# Nanobody substitutions against a DeoR family transcriptional regulator

The target was a DeoR family transcriptional regulator from Bacillaceae.

Target sequence: MLQEQRHHMIESFLKQQKAVKASELATLLDVSIDTIRRDFEVLEKNGIIKKVHGGAILKQKKILLLINFITIEKLKIWRKSKRLL

Starting nanobody, numbered sequentially along the chain: QVQLQESGGGLVQAGGSLRLSCKASGITSSINAMTWYRQAPGKERELVALIFTGYGPFTVDSVKGRFTISRDNVQNTVYLEMNNLKPEDTAVYYCNAKDTRTRPSYWGQGTQVTVSS

The predicted pose of the binder on its target:
């Protein structure tokens, strides 16, 4: 498996699973844990993932965060104007 | 000894559906990952879907939304439900079982899936 293919697989896995331990991912992809740790270094440097204790999570996109914030603010305004009980 | 037997392959028209089964015997508590791979003629074997203890099911992007992997722990069987099949899905499909800590993986004999246009 090429490094580029492996990095794509890691990103796809995190999109579906949210988080993964490095040791478990190494086994799933049949590579050493050091290989996964090096992959995490590259992916984190490129802004794709965030390393956490023993693993990684997918880094949230700024656009999704902004959309969620706007939605929450609209809901707050809507509740005040409706005065629902 | 872990032994795996695939079934459910066959010939189907594009847009059709198949369900593959992988019956496992001799499974031990150390086996914690079950994976479907496929290999088309002249191509490298590729991962398609997996179930890993502690995680939800996973499918690769090329089959996401069309294929679903599931497991029946009572029957020791893993399924791959394949919908909206395309000619590019034509391959021999292999079931694989892994001990995620210490052991080489175990392979089934494979089942042929052929999708005609």
């Amino acid at each position: 498996m090429l490094q580029e293919q492996r990095h794509h697989m890691i990103e796809s896995f995190l999109k579906q699973q949210k988080a993964v331990k490095a040791s478990e991912l190494a086994t799933l992809l049949d590579v050493s844990i050091d290989t996964i740790r090096r992959d995490f270094e590259v992916l984190e440097k490129n802004g794709i993932i965030k390393k956490v204790h023993g693993g990684a999570i997918l880094k949230q996109k700024k656009i999704l965060l902004l959309i969620n914030f706007i939605t929450i603010e609209k809901l707050k305004i809507w509740r005040k104007s409706k005065r629902l009980l | 000894q872990v032994q795996l037997q695939e079934s459910g392959g066959g010939l189907v028209q594009a847009g059709g559906s198949l369900r593959l089964s992988c019956k496992a015997s001799g499974i031990t508590s150390s086996i914690n990952a079950m994976t479907w791979y496929r290999q088309a003629p002249g191509k490298e074997r590729e991962l398609v879907a997996l179930i890993f203890t502690g995680y939800g099911p996973f499918t690769v992007d090329s089959v996401k939304g069309r294929f679903t992997i599931s497991r029946d722990n009572v029957q020791n069987t893993v399924y791959l439900e394949m919908n909206n099949l395309k000619p590019e899905d034509t391959a021999v499909y292999y079931c694989n079982a892994k001990d995620t800590r210490t052991r080489p993986s175990y392979w089934g004999q494979g089942t042929q899936v052929t999708v005609s246009s």

All structures and effects on binding here were computed predictions, not measurements.

## Tyrosine 55 to leucine and phenylalanine 58 to tyrosine

With these substitutions, the binder was predicted to grip the target worse than the starting design. In the binder's CDR2 loop, Tyr55 had rested against target Phe13, Gln17, Val20 and Glu24, hydrogen bonding to Glu24 and the Lys21 backbone. Binder Phe58 had lain against target Met9, Ser12, Phe13 and Gln16. The variant could not be placed reliably, but leucine lacks the ring and hydroxyl that probably suited the partly polar site around position 55. Neither substitution was kept.

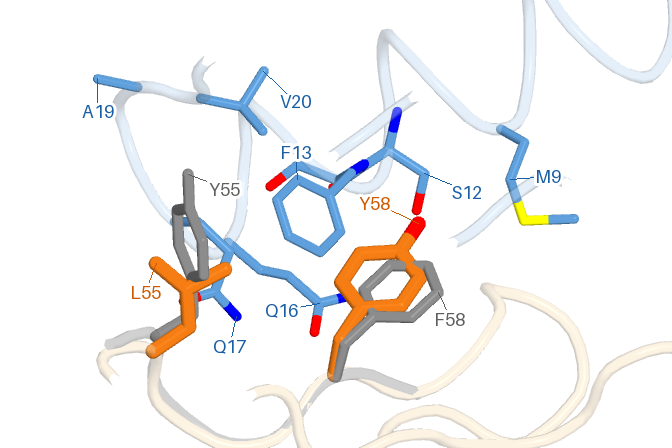
Tyrosine 55 to leucine and phenylalanine 58 to tyrosine, overlaid on the earlier pose near target Met9, Phe13 and Gln17, with old side chains gray, new ones orange and target residues blue. Dashes in these pictures mark polar contacts in a single prediction; the text follows the consensus of the predictions, so the two can differ.

## Asparagine 32 to aspartate, leucine 50 to isoleucine and glycine 54 to asparagine

According to the model, this combination likely diminished binding, and it was dropped. Binder Leu50, in CDR2, had made a hydrophobic contact with target Leu28, while binder Asn32 and Gly54 had no stable partners. The new pose was uncertain, so the contacts did not explain the loss.

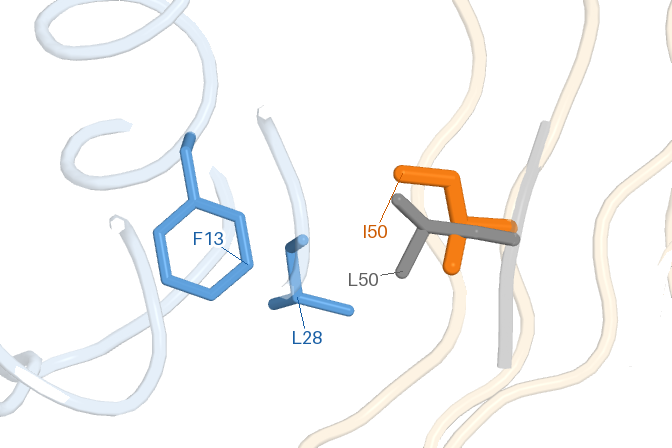
Leucine 50 to isoleucine beside target Phe13 and Leu28.

## Leucine 50 to phenylalanine, glycine 56 to serine, proline 57 to tyrosine and threonine 100 to serine

Computationally, this design bound less favorably than the starting one, which stayed in place. The backbones of binder Gly56 and Pro57 had hydrogen bonded to target Gln17, and Thr100 in the binder's CDR3 had touched target Thr27. No dependable pose emerged. Replacing glycine and proline may have reshaped the loop, or phenylalanine may have crowded target Leu28.

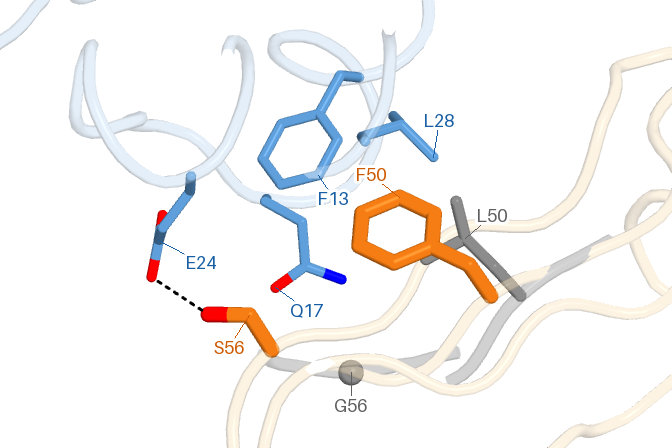
Leucine 50 to phenylalanine and glycine 56 to serine near target Phe13, Gln17 and Leu28.

## Phenylalanine 52 to isoleucine, proline 57 to asparagine and threonine 100 to phenylalanine

These substitutions were predicted to weaken binding greatly and were discarded. Binder Phe52 had laid its ring against target Glu24 and Leu28. The variant had no settled placement, leaving open whether the cause was losing that flat face, loosening the loop at position 57 or adding bulk beside target Thr27.

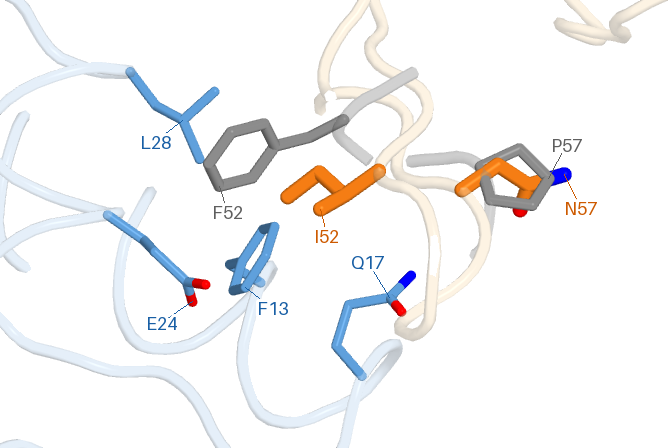
Phenylalanine 52 to isoleucine and proline 57 to asparagine near target Gln17, Glu24 and Leu28.

## Tyrosine 55 to isoleucine, phenylalanine 58 to tyrosine, aspartate 99 to glutamate and threonine 100 to serine

The computed call on this set was strongly unfavorable, so the starting design remained the best design so far. Binder Asp99 had only grazed target Thr27, whereas binder Tyr55 and Phe58 had covered much of the interface. The pose was unreliable, though isoleucine's inability to make tyrosine's side-chain hydrogen bonds was a plausible contributor.

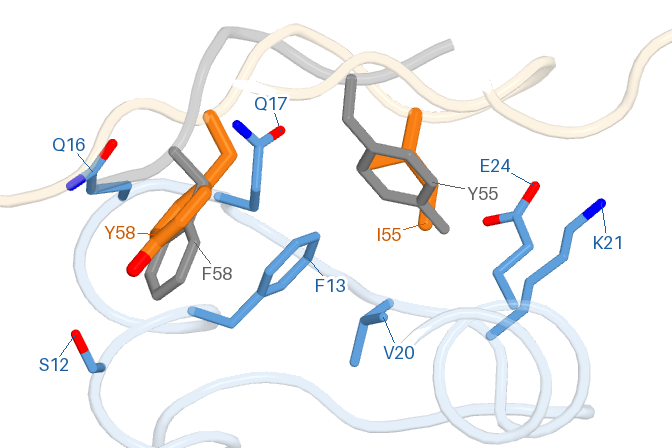
Tyrosine 55 to isoleucine and phenylalanine 58 to tyrosine near target Phe13, Lys21 and Glu24.

## Glycine 56 to arginine and proline 104 to leucine

With this pair, the modelled binder gripped the target better, and both substitutions were carried forward. Binder Arg56 kept glycine's backbone hydrogen bond to target Gln17, a bond that needs no particular side chain, while binder Pro57 lost its own. Position 104, in CDR3, had no lasting target contact before or after. The contacts did not account for the gain.

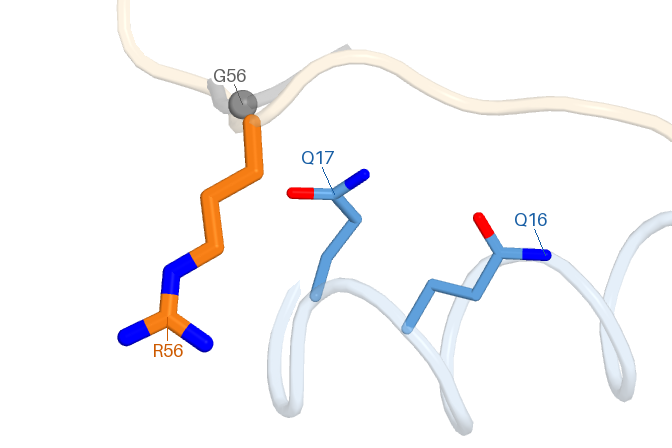
Glycine 56 to arginine beside target Gln16 and Gln17.

## Phenylalanine 52 to histidine and tyrosine 55 to leucine

The model suggested that these substitutions sharply diminished binding relative to the best design so far, and they were rejected. Binder His52 still met target Leu28 but no longer Glu24. Binder Leu55 retained only target Phe13, giving up tyrosine's other packing and its hydrogen bonds. Binder Leu50 gained target Phe13, and binder Phe58 lost target Met9. The stripped-down site around position 55 probably explained much of the decline.

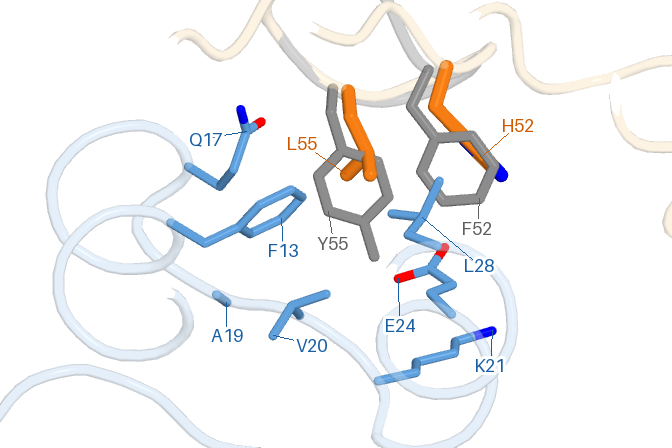
Tyrosine 55 to leucine and phenylalanine 52 to histidine near target Phe13, Glu24 and Leu28.

## Leucine 50 to isoleucine, phenylalanine 52 to tyrosine, tyrosine 55 to phenylalanine and threonine 59 to asparagine

In the calculations, this design bound far less favorably than the best design so far and was set aside. Binder Ile50 and Tyr52 preserved their predecessors' packing, and binder Asn59 kept a backbone hydrogen bond to target Gln16. Binder Phe55 still lay against target Phe13, Gln17 and Glu24, but lost Val20 and the hydrogen bonds to Glu24 and the Lys21 backbone. This pointed to tyrosine's hydroxyl, although the design did not isolate it.

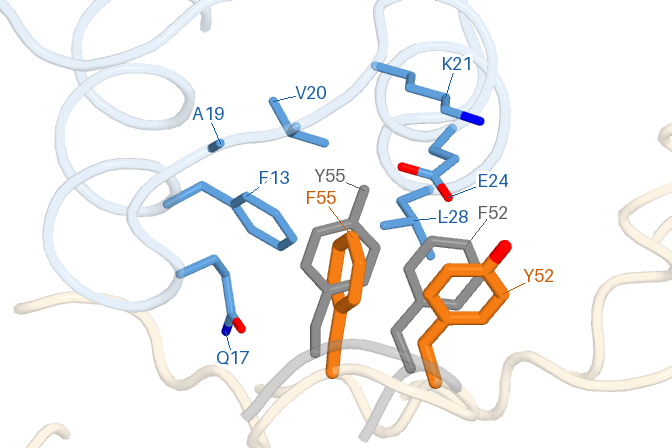
Tyrosine 55 to phenylalanine and phenylalanine 52 to tyrosine near target Val20, Lys21 and Glu24.

## Phenylalanine 52 to tyrosine and tyrosine 55 to arginine

This pair was predicted to weaken binding and was not retained. Binder Arg55 formed a salt bridge with target Glu24 in place of tyrosine's broad contacts. Binder Tyr52 left target Leu28 for Phe13 and a hydrogen bond to the Glu24 backbone. Binder Pro57 regained its bond to target Gln17, but binder Arg56 came near the similarly positive target Lys18. The new polar contacts apparently could not offset the lost packing and possible repulsion.

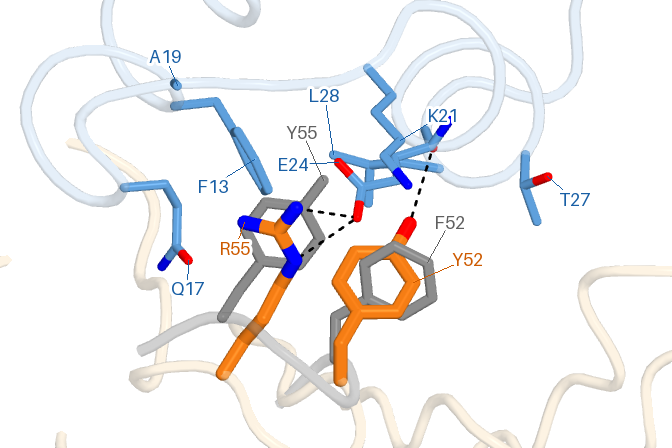
Tyrosine 55 to arginine and phenylalanine 52 to tyrosine near target Phe13, Glu24 and Leu28.

## Leucine 50 to valine, tyrosine 55 to arginine and lysine 98 to tyrosine

The predicted effect of this combination was unfavorable, and the best design so far stood. Binder Arg55 lay against target Glu24, forming a salt bridge, and hydrogen bonded to the target's Ala19 backbone. Binder Val50 held target Leu28, which binder Tyr37 and Leu47 now also reached, while binder Phe52 moved from it to target Phe13. Binder Tyr98 took over target Thr27 from binder Thr100. Again, charge pairing seemed an inadequate replacement for Tyr55.

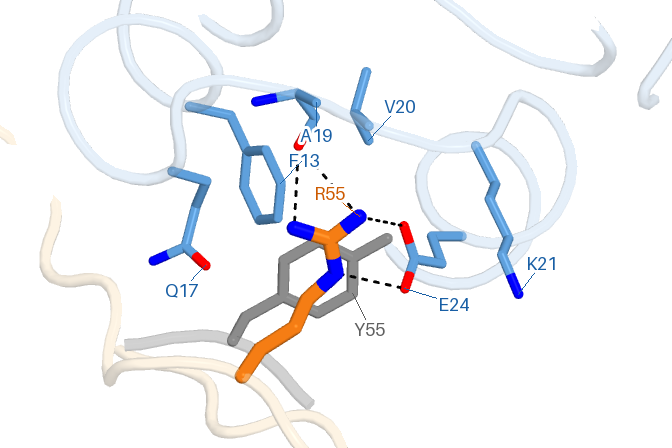
Tyrosine 55 to arginine near target Ala19, Lys21 and Glu24.

## Arginine 56 to tyrosine and proline 57 to tyrosine

With two tyrosines here, the binder was expected to grip the target much worse, and neither was kept. Binder Arg56 had bonded to target Gln17 through its backbone, and binder Pro57 had just brushed target Gln16 and Gln17. No trustworthy pose was found. Losing proline's rigidity or adding bulky rings may have disturbed the loop.

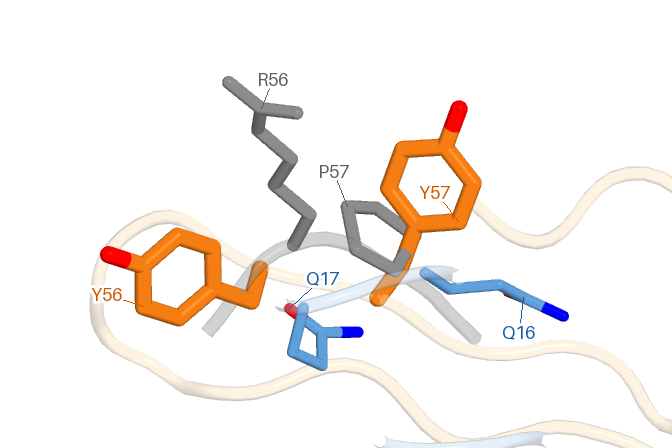
Arginine 56 to tyrosine and proline 57 to tyrosine, overlaid on the earlier pose beside target Gln16 and Gln17.

## Alanine 33 to glycine, leucine 50 to isoleucine and lysine 98 to glycine

By the model's account, these substitutions greatly enhanced binding, and this became the best design so far. Binder Ala33, in CDR1, and Lys98 had both skimmed target Leu28, and neither glycine did. The pose shifted, with binder Ile50 reaching target Phe13 as well as Leu28. Binder Thr35 gained a hydrogen bond to the target's Leu28 backbone, and binder Phe52 gained target Thr27.

Binder Pro57 replaced Thr59 as the backbone partner of target Gln16, while binder Asp61 lost target Ser12 and binder Thr100 lost target Thr27. Trimming side chains may have let the nanobody seat better. Isoleucine 50 had also appeared in poorer designs, so it could not be credited alone.

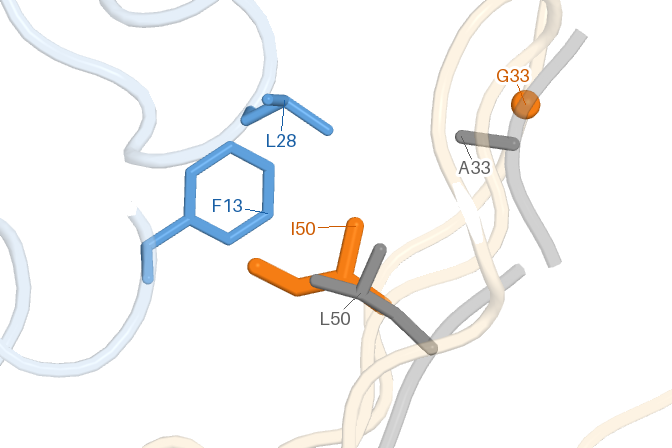
Leucine 50 to isoleucine and alanine 33 to glycine beside target Phe13 and Leu28.

## Phenylalanine 58 to leucine and glycine 98 to leucine

Computationally, this design bound much less favorably than the new best design so far and was abandoned. Binder Phe58 had covered target Met9, Ser12 and Phe13, and binder Gly98 had sat at the edge of target Thr27. The variant's position was unresolved. Leucine may have been too small for the first site or too large for the second.

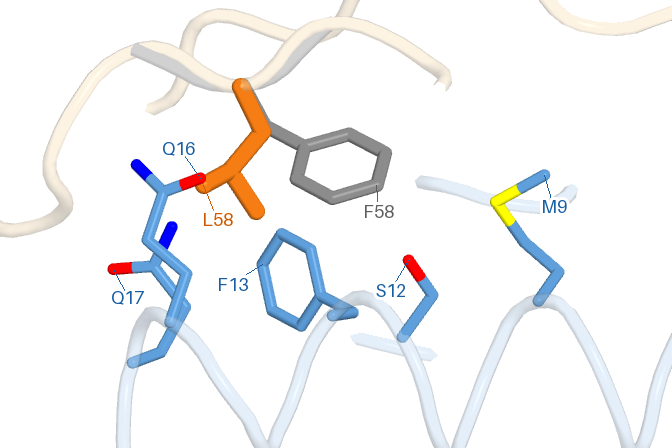
Phenylalanine 58 to leucine, overlaid on the earlier pose near target Met9, Ser12 and Phe13.

## Tyrosine 55 to phenylalanine, phenylalanine 58 to glutamate and serine 105 to histidine

This set was predicted to weaken binding severely and went no further. It removed binder Tyr55's hydroxyl, put a charge where binder Phe58 had met a largely hydrophobic patch, and replaced binder Ser105, which had hydrogen bonded to target Asp30. Without a credible pose, any of these could have been responsible.

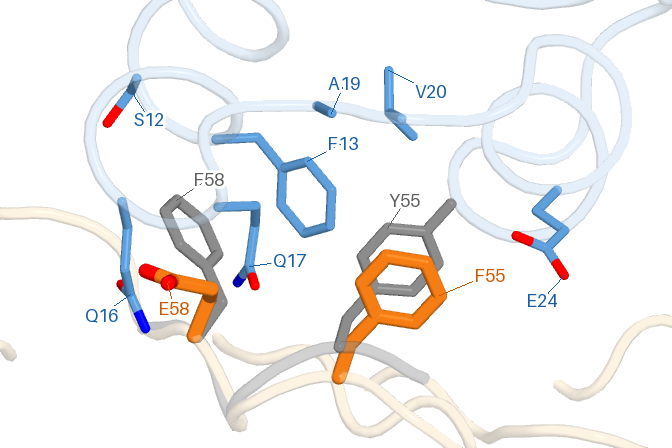
Tyrosine 55 to phenylalanine and phenylalanine 58 to glutamate, overlaid on the earlier pose near target Ser12, Phe13 and Glu24.

## Threonine 35 to leucine and proline 57 to histidine

The computed verdict on this pair was strongly unfavorable, and both were discarded. Binder Thr35 had hydrogen bonded to the target's Leu28 backbone, which a leucine side chain cannot do. Histidine may also have altered the backbone through which binder Pro57 held target Gln16. The pose was too uncertain to tell.

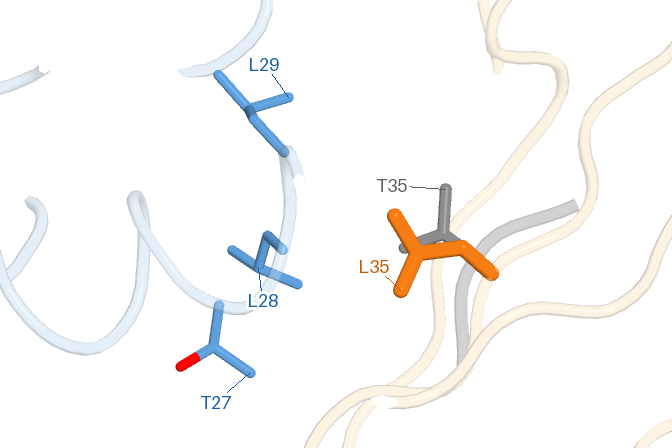
Threonine 35 to leucine, overlaid on the earlier pose near target Thr27, Leu28 and Leu29.

## Serine 29 to arginine, phenylalanine 52 to histidine, threonine 53 to proline and glycine 54 to asparagine

With these substitutions, the binder was predicted to grip the target better, and all were carried forward. Binder Asn54 added a hydrogen bond to target Glu24, where glycine had offered nothing. Binder His52 kept target Glu24 and Leu28 but lost Thr27, while binder Arg29 and Pro53 made no stable contacts. Binder Tyr55 gained target Leu28, and binder Val60 lost target Met9.

The new bond may have helped, perhaps with proline stiffening the loop. Histidine 52 and asparagine 54 had each appeared in poorer designs, suggesting that their value depended on context.

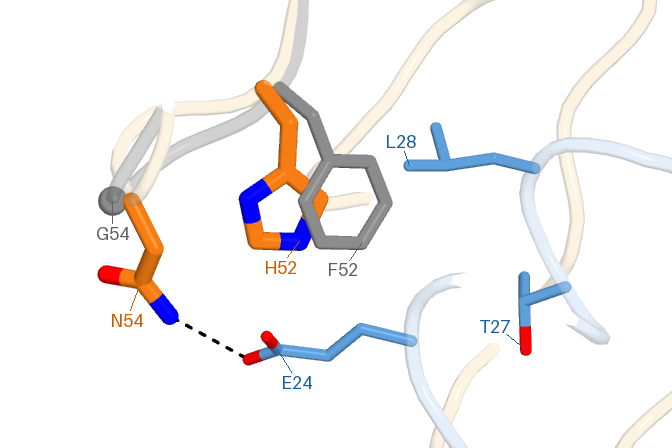
Phenylalanine 52 to histidine and glycine 54 to asparagine near target Glu24, Thr27 and Leu28.

## Isoleucine 50 to leucine, asparagine 54 to glycine, glycine 98 to lysine and leucine 104 to alanine

The model indicated that this combination greatly diminished binding, and it was rejected. Binder Leu50 kept target Phe13 and Leu28, and position 104 still had no steady contact, but binder Gly54 lost the bond to target Glu24. Binder Lys98 pressed against target Thr27 and Asp30.

Binder Thr35 and Tyr37 lost their hydrogen bonds to the target's Leu28 and Leu29 backbones, and binder Leu47 lost target Met1. Binder Phe58 and Thr59 regained target Gln16, and binder Val60 regained target Met9. The long lysine may have nudged the nanobody back toward its earlier seating.

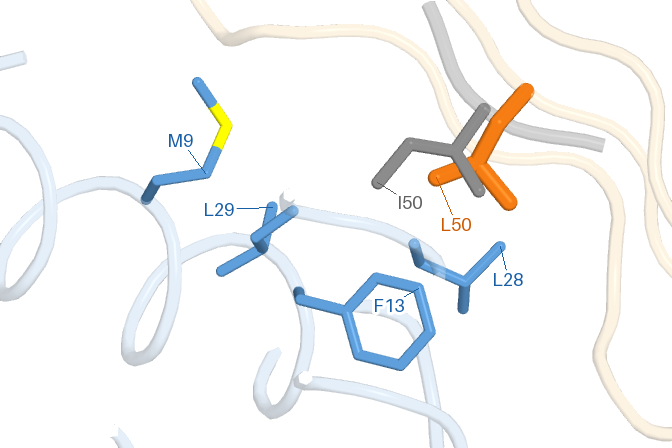
Isoleucine 50 to leucine near target Phe13, Leu28 and Leu29.

## What the predictions favored

The best design overall combined Arg29, Gly33, Ile50, His52, Pro53, Asn54, Arg56, Gly98 and Leu104. It had a confidently modelled interface and was predicted to bind far better than the starting nanobody.

Final sequence: QVQLQESGGGLVQAGGSLRLSCKASGITRSINGMTWYRQAPGKERELVAIIHPNYRPFTVDSVKGRFTISRDNVQNTVYLEMNNLKPEDTAVYYCNAGDTRTRLSYWGQGTQVTVSS

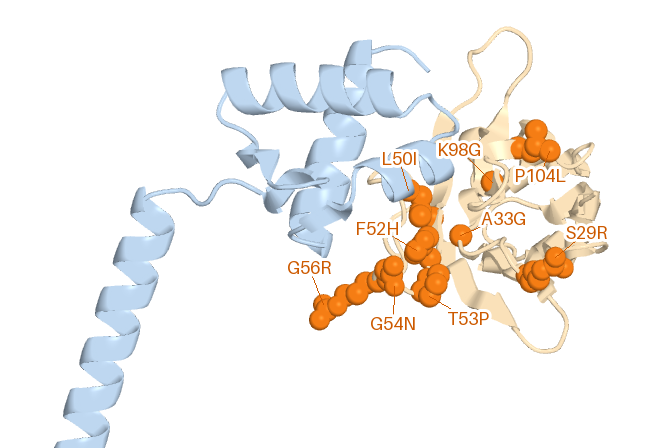
The final complex, with the target pale blue, the binder pale orange and side chains that differed from the start as orange spheres.

The predictions favored a binder whose CDR2 covered target Met9, Phe13, Glu24 and Leu28. They preferred tyrosine at binder position 55, with a ring for packing and a hydroxyl for target Glu24 and the Lys21 backbone, and phenylalanine at 58 against target Met9, Ser12 and Phe13. Binder Ile50 supplied a hydrophobic side chain for target Phe13 and Leu28, His52 a ring beside target Glu24 and Leu28, and Asn54 another polar partner for Glu24.

Around this core, the backbones of binder positions 56 and 57 held target Gln17 and Gln16, and binder Thr35 and Tyr37 bonded to the target's Leu28 and Leu29 backbones. Binder Leu47 covered target Met1 and Met9, while binder Ser105 and Trp107 bonded to target Asp30. Glycines at binder positions 33 and 98 seemed to leave room for this arrangement.

The predictions argued against replacing binder Tyr55, Pro57 or Phe58, removing Thr35's hydroxyl, or restoring bulk at 98. Because every design combined substitutions, these preferences remained inferences.